Engineer: The target is a DUF6778 family protein from Paracoccaceae: MKGIKSLAFGAMLVLISACSDAPFGFVHLPAAENQIRVDKGAETQPAYDIRGAEVSVPRALSVSEENQIYPWADIVWRGDPPGDRYDQVAAIFQEAATELSDRMTAGAPVVMEIEVRGFHALTEKARYGYGGNYSISFDIALRDAASGAEVRPVERVNIVEPAAWGQQAADNEARGLTQKVMVTRLIVQAIERHLSRPLRPGA

The starting minibinder is: MKLKFEEPKQGNDVLYLGRAIIKHGDKEYVVFAVRRLSEDDPDEYDYSIVLLDKSTDDILLEEEIPEFDEEEAEEIVEEYLESI

Analyst: Every structure and binding effect here is a model's prediction, not an experimental finding.

Engineer: Can I order the binder with asparagine 12 to methionine, arginine 36 to glutamate and glutamate 39 to glycine without worrying about losing binding?

Analyst: Yes, predicted binding improves, and this variant becomes the template. In the binder's loop, Asn12 touched only the target's Trp72, while the longer, nonpolar Met12 also covers Ala73 and Asp74. Neither Glu36 nor Gly39 holds a lasting contact. The binder resettles, its Tyr16 gaining a hydrogen bond to the target's Pro71 backbone as its Glu6 loses one to Trp72. Methionine plausibly helps, but no mutation is tested alone.

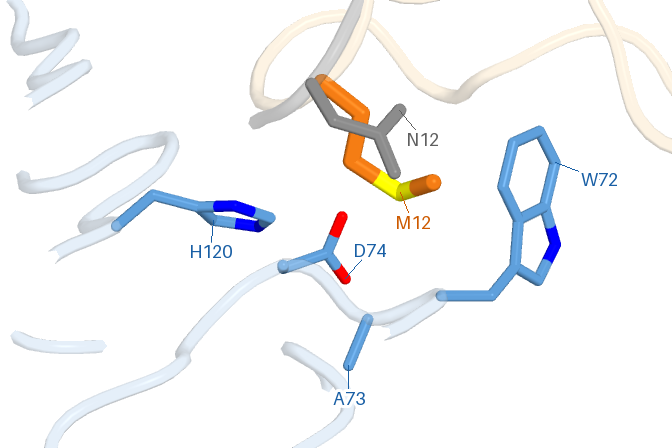
Asparagine 12 to methionine near the target's Trp72, Ala73 and Asp74, old binder overlaid on the new pose, with the old side chain gray, the new one orange and target residues blue. Each close-up shows one of several predicted models, with close polar atoms joined by dashes; the text follows the consensus of the predictions, so the two can differ.

Engineer: If glutamate 6 to tryptophan, leucine 37 to isoleucine and isoleucine 59 to histidine were adopted, would they be worth keeping?

Analyst: No, predicted binding declines sharply. In the template, Glu6 grazes the target's Trp72, Leu37 makes no lasting contact, and Ile59 rests against the target's Ile69 and Tyr130. The variant cannot be placed reliably, so its contacts are unknown. Polar histidine may suit that hydrophobic patch poorly, but any of these mutations could be responsible.

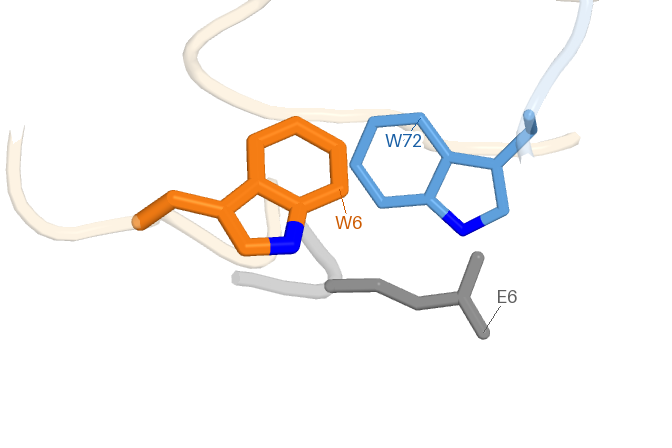
Glutamate 6 to tryptophan beside the target's Trp72, with the variant overlaid on the template's pose.

Engineer: Would a variant with leucine 15 to asparagine, phenylalanine 32 to alanine and aspartate 57 to glutamate be a stronger or weaker candidate?

Analyst: Much weaker, the model suggests, again with no trustworthy placement. The template's Leu15 lies against the target's Asn133 and Val160, and its Phe32 against Tyr70 and Trp72. Its Asp57 touches the target's Gln68, hydrogen-bonds to the Ile69 backbone and forms a salt bridge with Lys125. Removing hydrophobic surface while lengthening that acid could disturb all these sites, and the effects can't be separated.

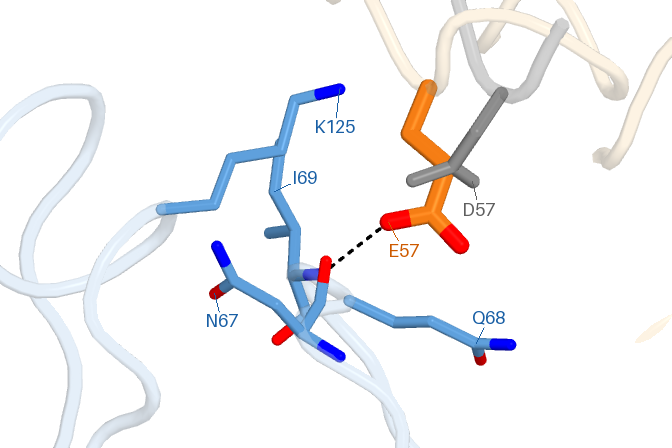
Aspartate 57 to glutamate near the target's Gln68, Ile69 and Lys125.

Engineer: Can I order proline 42 to phenylalanine without losing binding?

Analyst: Yes, predicted binding holds steady, though the template stays as it is. Neither side chain engages the target from this loop, so the aromatic ring apparently adds nothing. The binder moves, and its Leu15 leaves the target's Val160.

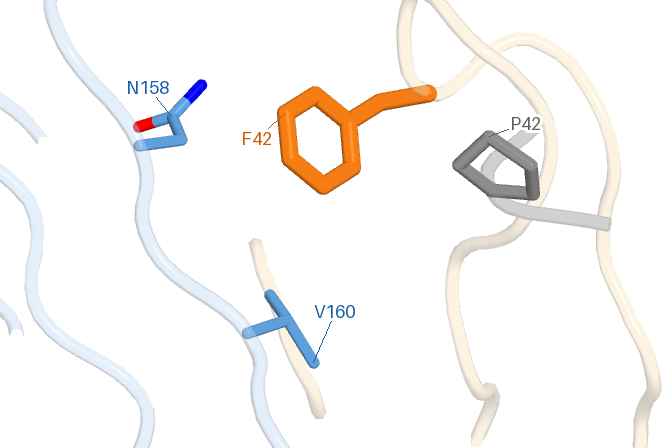
Proline 42 to phenylalanine with the target's Asn158 and Val160, old binder overlaid on the new pose.

Engineer: Would phenylalanine 32 to arginine be worth keeping?

Analyst: No, modelled binding declines. From the binder's second strand, arginine still meets the target's Tyr70 and Trp72 and adds a hydrogen bond to the Tyr70 backbone. But the binder repositions, and its Tyr16 loses both its contact with Trp72 and its bond to the Pro71 backbone. A flat, nonpolar ring probably supports this aromatic cluster better than a flexible, charged chain.

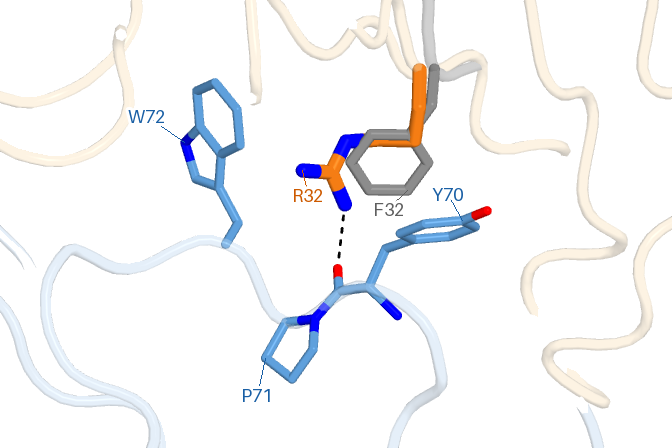
Phenylalanine 32 to arginine beside the target's Tyr70, Pro71 and Trp72.

Engineer: Does arginine 19 to glutamine make a stronger or weaker candidate?

Analyst: Far weaker, by prediction. Both side chains reach the target's Trp72 from the first strand, and although the binder moves, the contacts don't explain so large a drop. One possibility is a cation–pi attraction between arginine and the tryptophan ring, which neutral glutamine cannot supply.

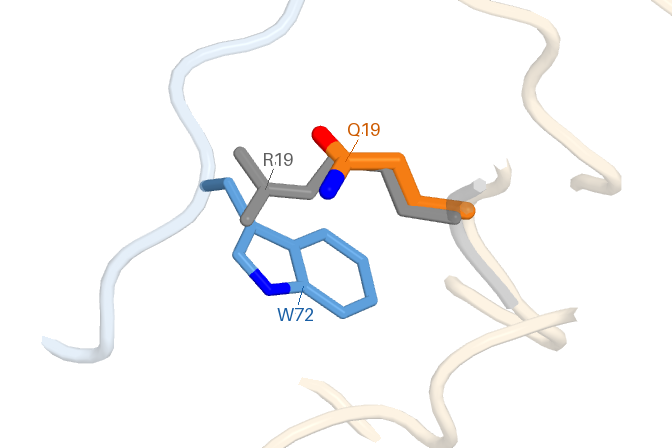
Arginine 19 to glutamine beside the target's Trp72.

Engineer: Can I order leucine 37 to proline without worrying about binding?

Analyst: Yes, computed binding improves, and this becomes the template. Leu37, on the second strand, had no lasting partner, whereas Pro37 sits against the target's Val160 as the binder realigns. Proline often disrupts strands, but here its compact ring may present a good nonpolar surface to the valine.

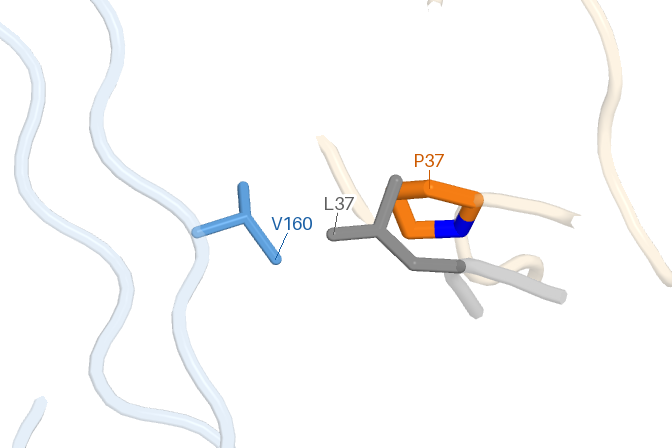
Leucine 37 to proline beside the target's Val160, old binder overlaid on the new pose.

Engineer: If glutamate 63 to aspartate were adopted, would it be worth keeping?

Analyst: No, predicted binding declines. Glu63, on the fourth strand, is free of the target, and Asp63 only brushes the target's Lys2. The binder shifts, and its Leu52 loses the target's Tyr70. Aspartate generally suits strands less well than glutamate, so the cost may be indirect.

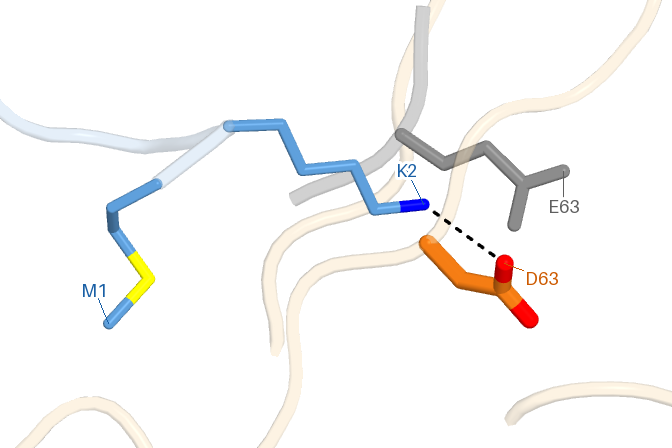
Glutamate 63 to aspartate near the target's Met1 and Lys2.

Engineer: Would lysine 9 to aspartate, glycine 11 to leucine and glutamate 36 to arginine together be stronger or weaker?

Analyst: Much weaker, the prediction says. Lys9 lightly touched the target's Asp74, and Asp9 now puts another negative charge beside it. Leu11 leans on the target's Arg117, which glycine only skimmed, and Arg36 trades a faint contact with the target's Asn133 for a hydrogen bond to Tyr70. The binder moves, separating its Leu15 from Val160. Charge repulsion is a plausible cause, as is losing glycine's flexibility, but neither is isolated.

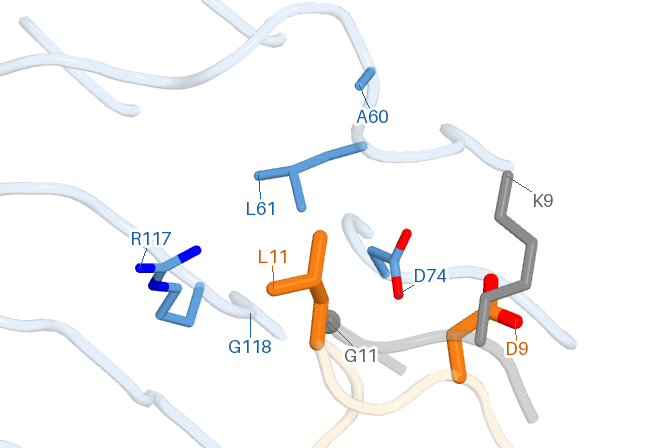
Glycine 11 to leucine and lysine 9 to aspartate near the target's Asp74, Arg117 and Gly118.

Engineer: Can I order lysine 9 to serine without losing binding?

Analyst: Yes, binding is expected to improve, and this is the new template. With the binder slightly or otherwise repositioned, Ser9 hydrogen-bonds to the target's Asp74, which lysine only grazed. A short, neutral donor seems to fit this loop better than a long positive chain, and it avoids the repulsion aspartate would bring.

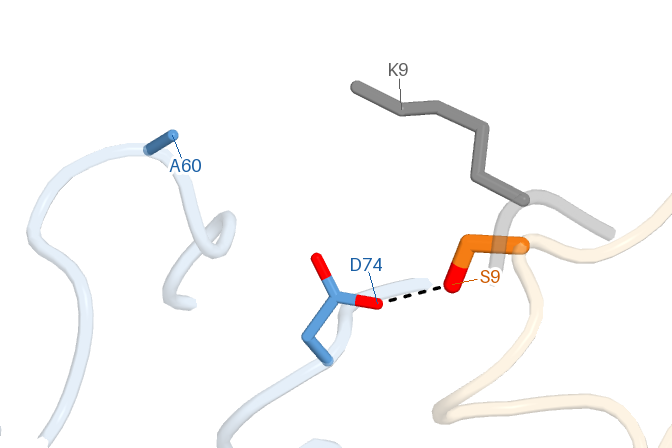
Lysine 9 to serine near the target's Ala60 and Asp74.

Engineer: Would valine 14 to asparagine be worth keeping?

Analyst: Yes, modelled binding improves, so it joins the template. From the same loop, Asn14 keeps valine's contacts with the target's Asn158 and Val160 and adds a hydrogen bond to Ser135. An amide probably suits these partly polar strands, enough to outweigh losing the binder's Met12 contact with Asp74 and its Thr56 backbone bond to Lys125.

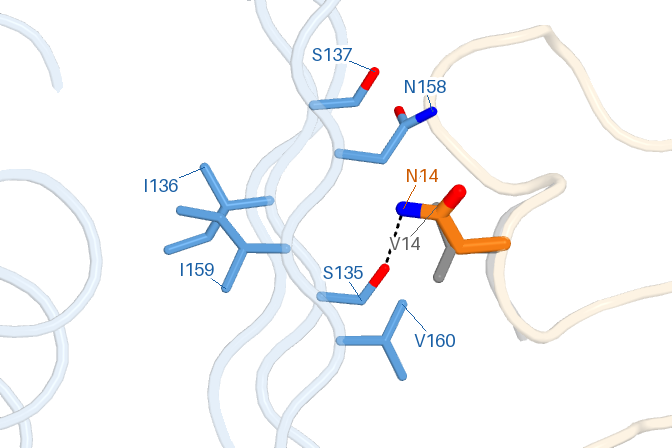
Valine 14 to asparagine near the target's Ser135, Asn158 and Val160, old binder overlaid on the new pose.

Engineer: Is threonine 56 to glutamine a stronger or weaker candidate?

Analyst: Neither; it is predicted to be equivalent, so the template stands. Thr56 only skims the target's Lys125. Gln56 bonds to that lysine through its own backbone, touches Gln68 and Tyr70, and hydrogen-bonds to the Ile69 and Tyr70 backbone. However, the binder's neighboring Asp57 gives up Gln68 and Ile69, so glutamine may largely be taking over existing interactions.

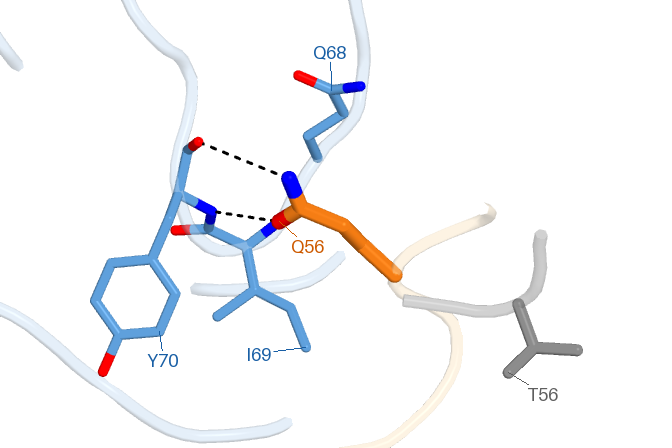
Threonine 56 to glutamine beside the target's Gln68, Ile69 and Tyr70, old binder overlaid on the new pose.

Engineer: Can I order leucine 60 to phenylalanine without worrying about binding?

Analyst: Yes, predicted binding stays level, and the template is unchanged. Leu60, on the fourth strand, has no lasting partner, and the ring scarcely reaches the target's Lys2. Gains elsewhere, including a hydrogen bond from the binder's Glu36 to the target's Asn133, bring no evident benefit.

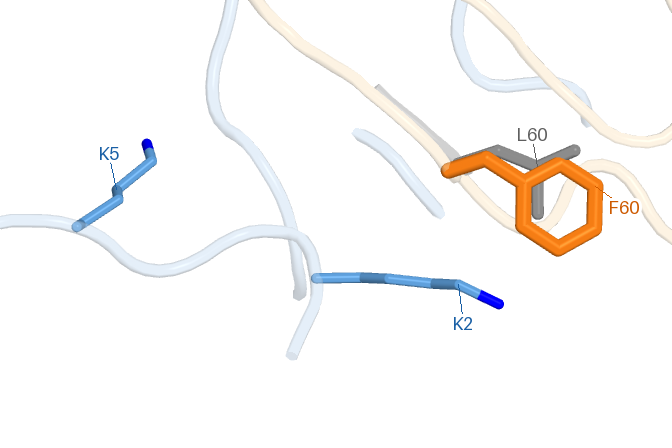
Leucine 60 to phenylalanine near the target's Lys2 and Lys5.

Engineer: If leucine 61 to aspartate were adopted, would it be worth keeping?

Analyst: Not especially; computed binding barely changes, so it isn't carried forward. Neither residue engages the target from this strand position, which may be why the charge is tolerated. The binder's Thr56 regains its backbone bond to the target's Lys125, to little effect.

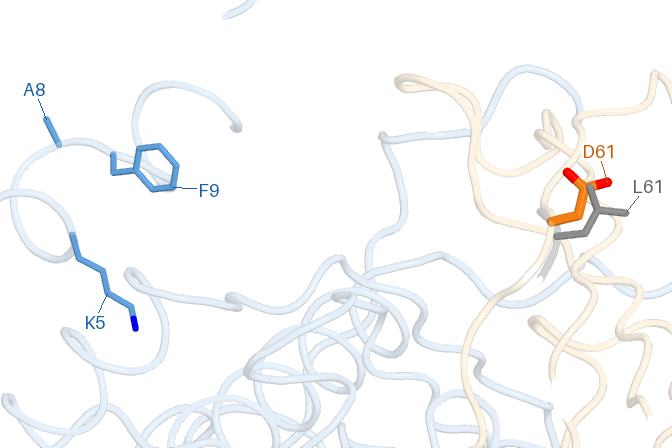
Leucine 61 to aspartate near the target's Lys5, Ala8 and Phe9.

Engineer: Would isoleucine 59 to leucine be stronger or weaker?

Analyst: Neither, the model suggests, and the template keeps isoleucine. Leu59 retains the target's Tyr130 but lets go of Ile69, which the binder's Leu52 picks up, while the binder's Tyr16 loses some contact with Pro71. Similar hydrophobic side chains appear able to share this patch in different ways.

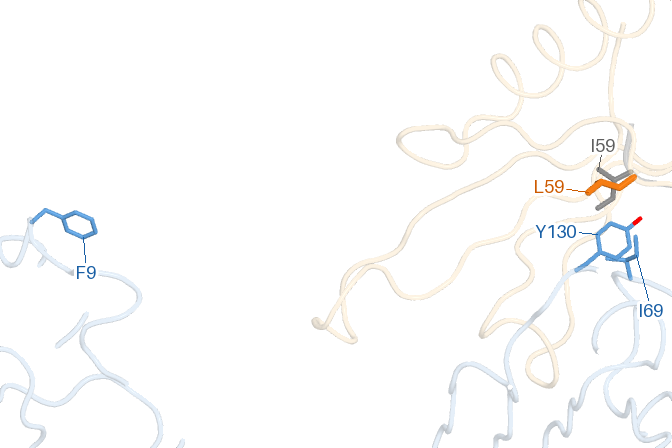
Isoleucine 59 to leucine near the target's Ile69 and Tyr130.

Engineer: Which design comes out best overall?

Analyst: The one carrying Ser9, Met12, Asn14, Glu36, Pro37 and Gly39. It is predicted to bind far better than the starting design, with a confidently modelled interface: MKLKFEEPSQGMDNLYLGRAIIKHGDKEYVVFAVREPSGDDPDEYDYSIVLLDKSTDDILLEEEIPEFDEEEAEEIVEEYLESI

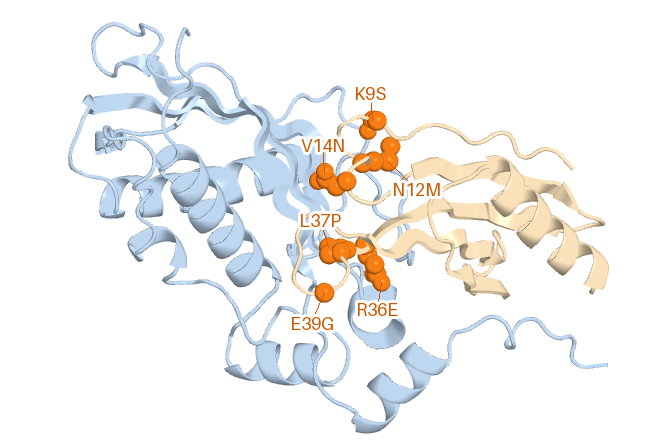
The final complex, with the target pale blue, the binder pale orange and side chains that differ from the start as orange spheres.

Engineer: What does this target want from a binder?

Analyst: The predictions favor surrounding the target's Tyr70 and Trp72 with aromatic and nonpolar groups: the binder's Tyr16 and Phe32 against both, Val34, Val50 and Leu52 against the tyrosine, and Met12 against the tryptophan. Arg19, also at Trp72, appears especially important.

Around that core, they favor short hydrogen-bonding side chains, with Ser9 facing the target's Asp74 and Asn14 facing Ser135. The binder's Leu15 and Pro37 cover the target's Val160, isoleucine or leucine at 59 meets Tyr130, and Asp57 pairs with Lys125, though its contribution is never tested alone.

They argue against glutamine at binder position 19, arginine at 32, aspartate at 63 and, less certainly, a negative charge beside the target's Asp74. The changes tried at binder positions 42, 56, 60 and 61 offer no predicted gain, even when they add contacts.